# Nanobody variants against an Erwiniaceae hemolysin

The target is a hemolysin from Erwiniaceae.

Target sequence: MDKVYYLNKLRNCPSTDILDIVTSYMRKKLPGDDLSSFEGAYDHRKAELIMNETYSEVPSEVWRLVC

Starting nanobody, numbered sequentially along the chain: EVQLVESGGGLVQPGGSLRLSCAASGRLSGIAVMAWYRQAPGKGRELVAGIQSDGFTFRADSVKGRFTISRDNAKNTLYLQMNSLRPEDTAVYYCVAILRDYSGGGYSRLDYDTYWGQGTLVTVSS

The predicted pose of the binder on its target:
């Protein structure tokens, strides 16, 4: 599954604490080939929650703010 | 506008059990998550357990194996079964409903409205 698939699932997580717990469950069942796409989706969704915004592509400025 | 009313808190000995209930009323369409948070004296609020709209349940590691979350959709009631209680579980427990807010326009905006109950006190002490 690609990043967009996982990002759409993670958009059901309305806060970072819920995101962190839900993703801990998902990682346990994650196909190994999907790991890079999944972690990209997690980082993207976490940035959205921190900034209280939705992005199709996270701006580079935002990546600097959410480190 | 969602109203959440918790009940079931009280004093219990270590090792005991309690069942918390949260009755939800009002405009309940669009609920993405219902959850329990707790706040111990002098601490911040922490997520205990939750259930997503599709029925997926999750719990903090600190309560894994001891607490079970469930929902009765017919009654719009969220439950937290707490077993093997420890003194460190002492806290005010809050029911939370998190609703999607589509007022942001289009597909690209996801806003959430969060509603909190008043809390129910759980004390675990000898």
């Amino acid at each position: 599954m690609d990043k967009v698939y996982y990002l759409n699932k993670l958009r059901n997580c309305p806060s970072t604490d819920i995101l962190d717990i839900v993703t801990s469950y998902m990682r346990k069942k994650l196909p190994g080939d999907d790991l890079s796409s999944f972690e990209g989706a997690y980082d993207h969704r976490k940035a959205e929650l921190i900034m209280n915004e939705t992005y199709s592509e996270v701006p580079s400025e935002v990546w600097r703010l959410v480190c | 506008e969602v109203q959440l009313v918790e009940s079931g808190g009280g004093l219990v000995q270590p090792g005991g059990s309690l069942r918390l209930s949260c009755a939800a009323s009002g405009r309940l369409s669009g609920i993405a998550v219902m959850a329990w948070y707790r706040q111990a004296p002098g601490k911040g609020r922490e997520l205990v357990a939750g259930i997503q709209s599709d029925g997926f349940t999750f719990r903090a590691d600190s309560v894994k194996g001891r607490f079970t979350i469930s929902r009765d959709n017919a009654k719009n009631t969220l439950y937290l079964q707490m077993n093997s209680l420890r003194p460190e579980d002492t806290a005010v427990y809050y029911c939370v409903a998190i609703l999607r807010d589509y007022s942001g326009g289009g597909y690209s905006r996801l806003d959430y409205d969060t509603y909190w109950g008043q809390g129910t006190l759980v004390t675990v002490s000898s």

All structures and outcomes described here are computed predictions, unverified by measurement.

Step 1. The R59→T variant, mutated in CDR2, looks in prediction like neither a better nor a worse binder than the starting design. Binder R59 has a backbone hydrogen bond to target Y25, which in principle does not need arginine. The variant cannot be placed on the target with confidence, so whether that bond survives is unclear. R59 stays.

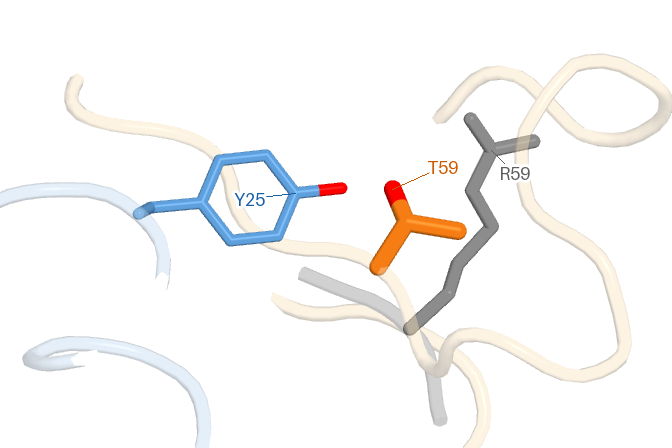
R59→T beside target Y25, with the old side chain in gray, the new one in orange and the target in blue. In every panel, a dashed line is a polar contact in that particular model; a bond that most other predictions lack is treated as absent in the text.

Step 2. With T57→Y in CDR2, predicted binding holds steady. Threonine only grazes target Y25, and the much larger tyrosine does no more. The added ring appears to find no useful surface, and T57 is retained.

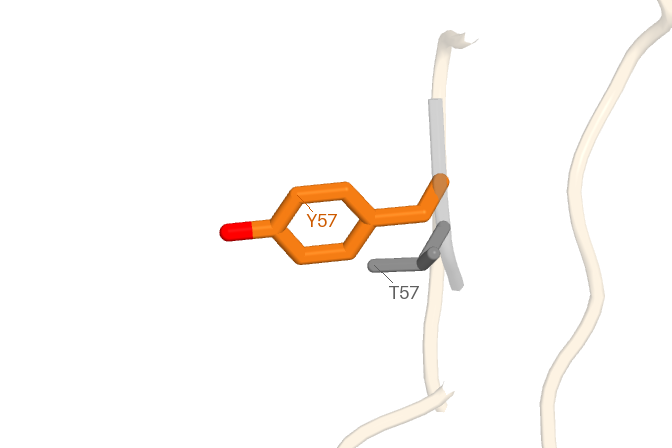
T57→Y, with no target residue near enough to be drawn.

Step 3. Judged against the starting design, the Q52→L variant's modelled hold on the target is firmer. In CDR2, glutamine only brushes target N12, C13 and V22, whereas leucine packs against N12 and V22. A nonpolar side chain probably suits the valine surface better than an amide with no hydrogen-bond partner on the target. Among the changes elsewhere, binder V33 gains contact with target I18 and binder D54 a hydrogen bond to target N12, while binder L110 and Y112 lose hydrogen bonds. L52 is carried forward.

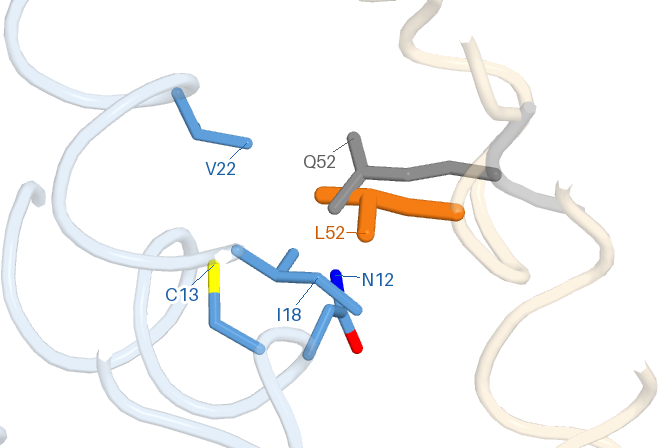
Q52→L with target N12, C13, I18 and V22.

Step 4. The predicted grip of the variant combining I31→L, I98→V and S108→T tightens. Position 31 in CDR1 has no steady contact before or after. In CDR3, the smaller valine at 98 still rests on target P14, and T108 keeps a backbone hydrogen bond to target T54. Elsewhere, binder A32 now meets target N12, and binder D54 trades its hydrogen bond to N12 for a salt bridge with target K9. The loops may be settling differently, but this step alone cannot say which mutation is responsible. All three are carried forward.

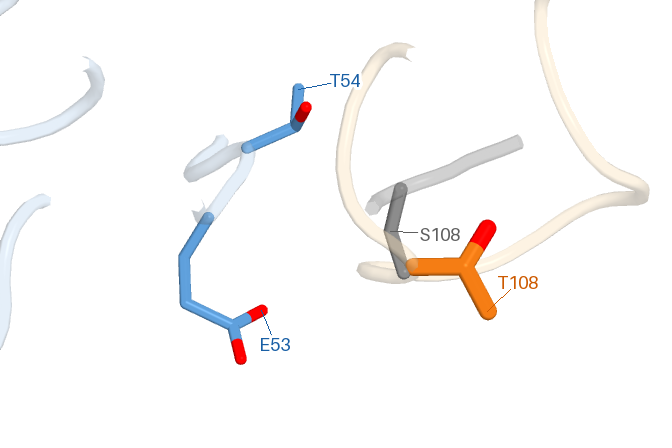
S108→T with target E53 and T54.

Step 5. Versus the best design so far, the variant with R59→Y, V98→I and D111→R is predicted to be much the weaker binder. The mutated sites show little harm: Y59 keeps the backbone bond to target Y25 and adds packing there, I98 still lies on target P14, and position 111 in CDR3 has no steady contact either way. The losses are in the binder's framework, where Y37 gives up its hydrogen bond to target D17 and L47 leaves target D17 and I18. None of the mutations is kept.

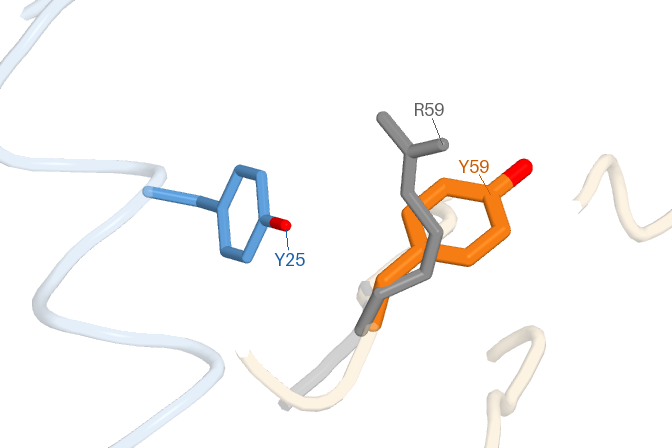
R59→Y beside target Y25.

Step 6. The D101→Y variant looks, as modelled, like a better binder than the best design so far. Neither residue at this CDR3 position touches the target steadily, but the neighbouring binder R100 gains packing against target R11. The effect is probably indirect: replacing an acidic side chain with an aromatic one may change how the loop presents R100. Y101 is carried forward.

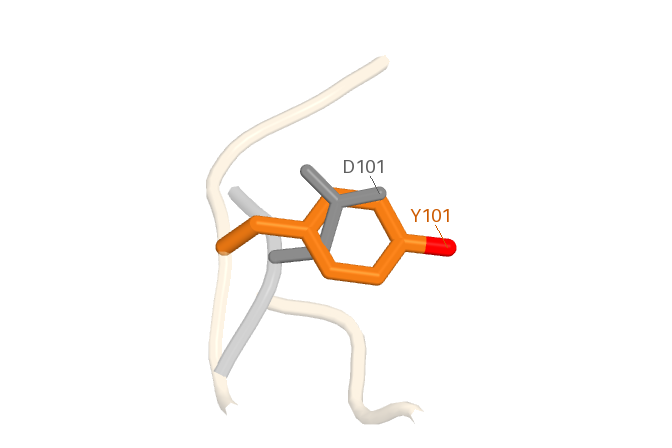
D101→Y, with no target residue within drawing range.

Step 7. With R100→I, predicted binding weakens sharply. Binder R100 lies against target R11 and hydrogen-bonds to target N12, a double role that suits a long side chain with a polar tip. Isoleucine is shorter and has no such tip, which may explain the loss, although the variant's position on the target is too uncertain to assign contacts. R100 stays.

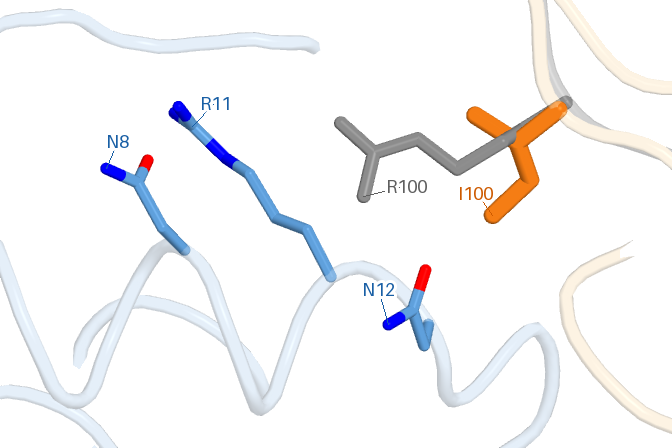
R100→I, with the variant laid onto the earlier design's pose beside target N8, R11 and N12.

Step 8. With L52→Q, V98→I and Y107→S together, the computed hold on the target is far looser than that of the best design so far. Glutamine at 52 again only skims the target where leucine packs on N12 and V22. I98 keeps contact with target P14, and position 107 in CDR3 has no steady partner in either form. Binder A32 and S53 both lose target N12, and the salt bridge from binder D54 to target K9 breaks. Step 3 suggests that losing leucine contributes, though its share is not isolated here. The variant is dropped.

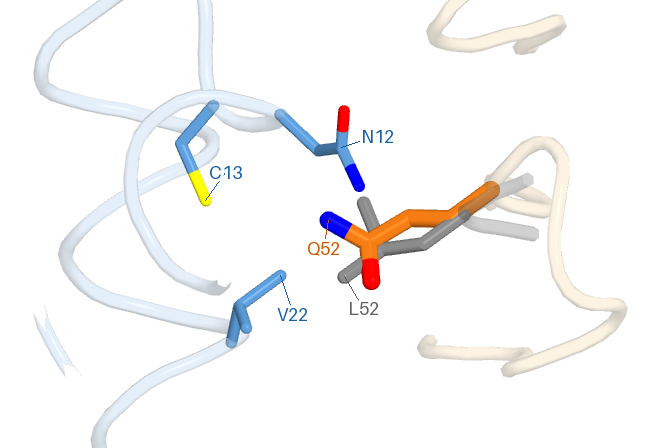
L52→Q with target N12, C13 and V22.

Step 9. The modelled grip of the L52→Y variant loosens greatly. Tyrosine itself touches more than leucine does, packing on target N12, C13 and V22 and hydrogen-bonding to the backbone of target K9. However, the hydrogen bonds from binder S53 to target N12 and from binder R59 to target Y25 disappear, as does the contact of binder L47 with target D17. The ring is probably too bulky to fit without disturbing the surrounding interface, and L52 stays.

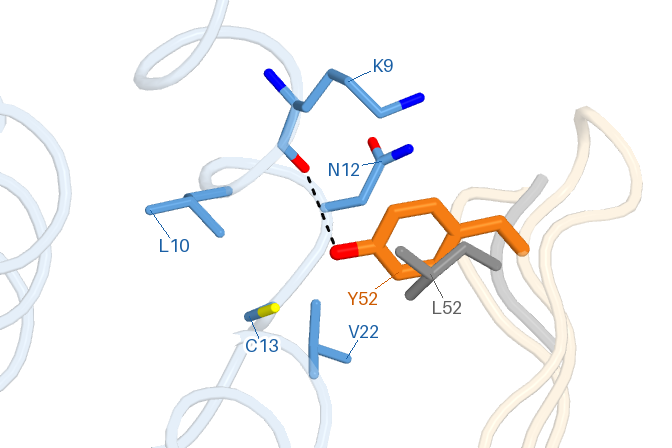
L52→Y with target K9, L10, N12, C13 and V22.

Step 10. Versus the best design so far, the L52→V variant is expected to be a far weaker binder. Valine still packs on target N12 but no longer on V22, and binder S53 loses its hydrogen bond to N12. Nonpolar character alone seems insufficient, as the side chain apparently needs leucine's reach to span both target residues. The mutation is not kept.

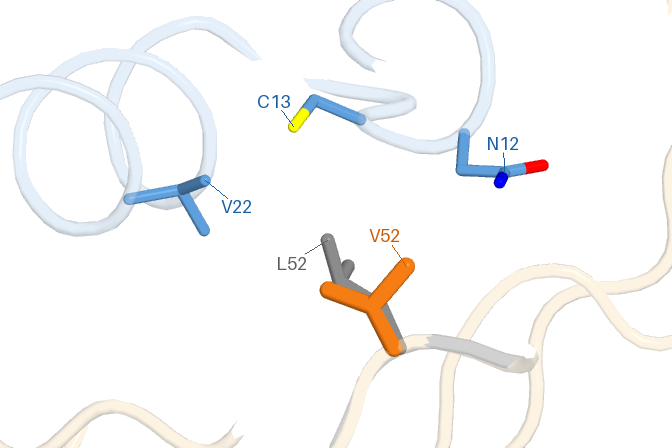
L52→V with target N12, C13 and V22.

Step 11. The variant with A32→G, L52→R and T108→L looks in prediction like a much worse binder than the best design so far. The nanobody docks differently, with R52 against target Y42 and close to the like charges of target R27 and K46. Glycine at 32 in CDR1 loses alanine's contact with target N12, and position 108 now grazes target S60 instead of T54. A long, charged residue may be hard to accommodate in leucine's place, but the three effects cannot be separated. All three mutations are discarded.

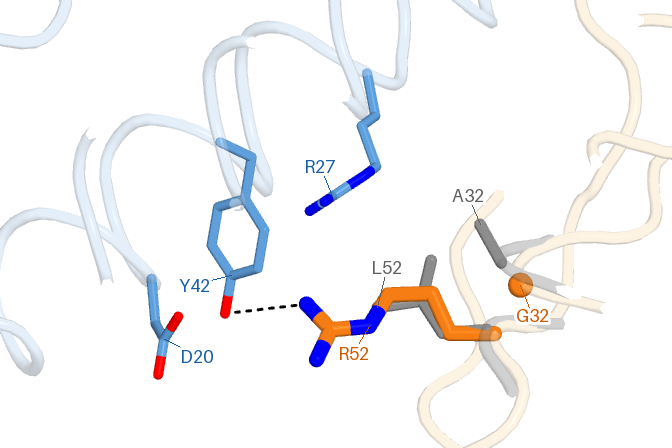
L52→R and A32→G, with the old binder laid onto the new pose beside target D20, R27 and Y42.

Step 12. With S53→R, F56→M and R100→L, computed binding weakens substantially. Beforehand, binder S53 and R100 both hydrogen-bond to target N12, and the ring of F56 in CDR2 covers target V22, Y25 and M26. Afterwards the nanobody shifts: R53 and M56 have no steady contact, and L100 lies on target Y25. Binder A32, V33 and Y37 also lose interactions with target N12, P14 and D17, respectively. Polar and aromatic contacts vanish together, so no single mutation can be blamed, and none is kept.

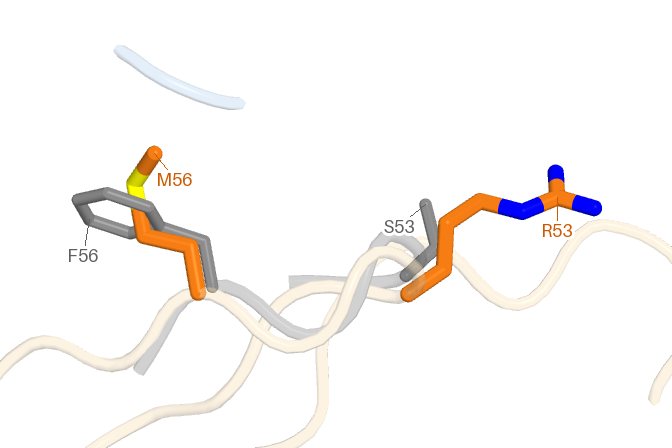
F56→M and S53→R, with the old binder laid onto the new pose and no target residue near enough to be drawn.

Step 13. Judged against the best design so far, the R59→I variant's predicted hold is neither firmer nor looser. Isoleucine keeps the backbone hydrogen bond to target Y25. Together with the threonine result, this suggests that the position works mainly through its main chain. R59 remains.

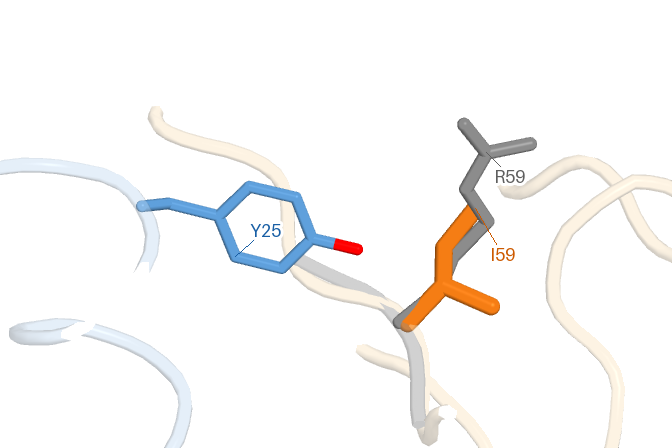
R59→I beside target Y25.

Step 14. The computed grip of the L52→N variant loosens markedly. Asparagine is close to leucine in size but polar, and makes only glancing contact with target N12 and V22. Binder L47 also loses its packing on target D17, and binder R100 its packing on target R11. As with glutamine, an amide appears to be a poor substitute for hydrocarbon here, and L52 stays.

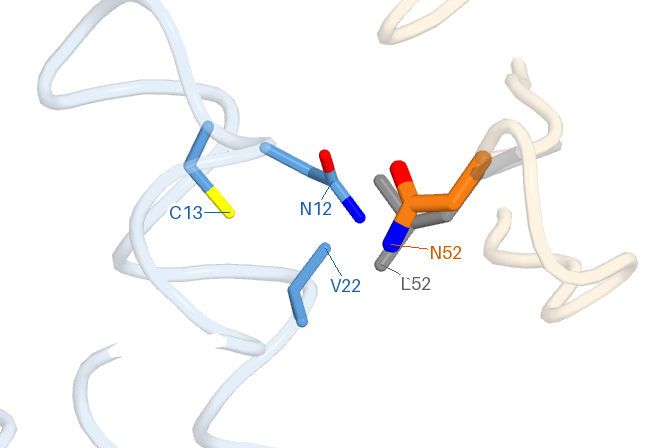
L52→N with target N12, C13 and V22.

Step 15. Versus the best design so far, the variant with F58→L, R59→Y and V98→I is predicted to be by far the weaker binder. In CDR2, F58 spreads over target I18, I21, V22 and Y25, a largely nonpolar helical face that leucine might cover less well. That reading is tentative, because the variant has no reliable placement and its other two mutations also occur in the unfavorable step 5. It is dropped.

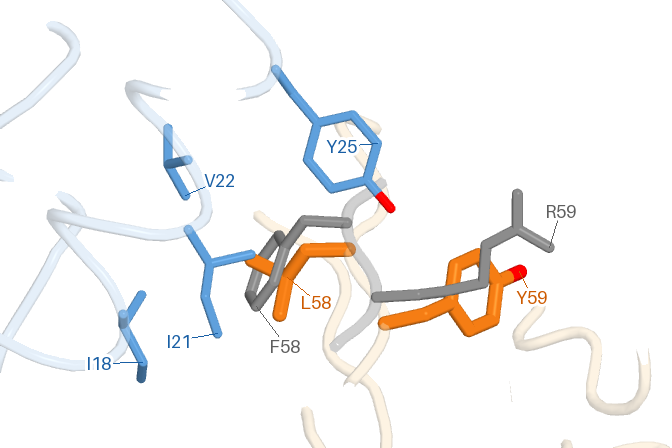
F58→L and R59→Y with target I18, I21, V22 and Y25.

Step 16. The A32→N variant looks, as modelled, like a worse binder than the best design so far. Alanine's packing on target N12 gives way to a hydrogen bond with that residue's backbone. Binder S53 loses its own bond to N12, and binder R100 exchanges packing on target R11 for a bond to its backbone. The new hydrogen bonds apparently do not repay the contacts lost, so A32 stays.

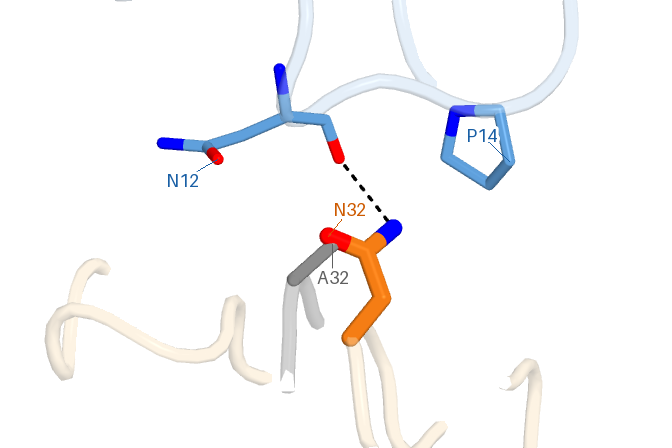
A32→N with target N12 and P14.

Step 17. With V33→S, R100→N and T108→F, predicted binding weakens greatly. Serine at 33 in CDR1 gives up valine's packing on target P14 and only grazes N12, while N100 keeps neither of arginine's contacts. Binder A32 leaves target N12, and binder D54 swaps its salt bridge with target K9 for a hydrogen bond to N12. F108 does pack on target T54, but seemingly cannot offset the combined losses. The variant is dropped.

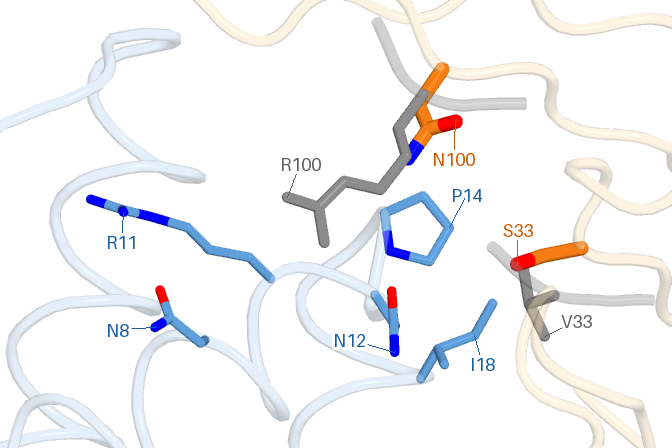
R100→N and V33→S with target N8, R11, N12, P14 and I18.

Step 18. Judged against the best design so far, the V98→I variant's modelled hold is looser. Both residues rest on target P14, but with isoleucine, binder Y37 loses its hydrogen bond to target D17 and binder L47 leaves target D17 and I18, just as in step 5. One extra carbon may be enough to ease the framework away from the target. This isolates a preference for valine and suggests that I98→V contributes to the gain in step 4. V98 stays.

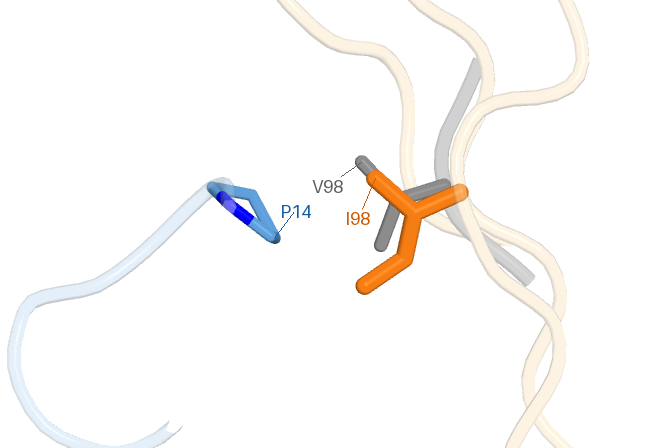
V98→I beside target P14.

The best design overall is that of step 6, which carries I31→L, Q52→L, I98→V, D101→Y and S108→T. It is predicted to bind far better than the starting design, and its interface is modelled with confidence.

Final sequence: EVQLVESGGGLVQPGGSLRLSCAASGRLSGLAVMAWYRQAPGKGRELVAGILSDGFTFRADSVKGRFTISRDNAKNTLYLQMNSLRPEDTAVYYCVAVLRYYSGGGYTRLDYDTYWGQGTLVTVSS

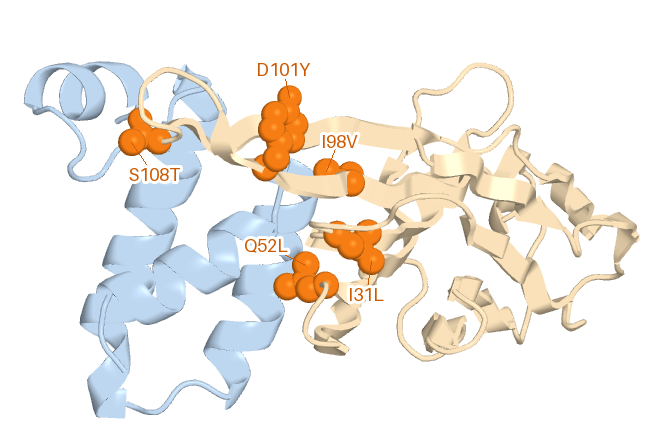
The whole final complex, with the target in pale blue, the binder in pale orange and the side chains that differ from the start as orange spheres.

The predictions favor a binder that covers the target's helical face from I18 to M26 with nonpolar side chains, here L47, L52, F56 and F58, although the phenylalanines are changed only alongside other mutations. The clearest requirement is a medium-sized hydrophobic residue at binder position 52, where leucine spans target N12 and V22 and outperforms shorter, bulkier and polar alternatives. Target P14 is met by binder V33, V98 and Y112, with valine preferred to isoleucine at 98.

Around this packing, the favored design surrounds target N12 with a small A32 and hydrogen bonds from S53 and a long, polar R100. It also pairs binder Y37 with target D17, binder D54 with target K9 and binder R109 with target E53, though those binder positions are not varied. Tyrosine is preferred to aspartate at binder position 101 despite having no steady contact, while 57 and 59 tolerate the single mutations tried. The predictions argue against shortening R100, departing from leucine at 52, or enlarging 32 or 98, and more generally against gaining a local contact at the expense of those around target N12 and D17.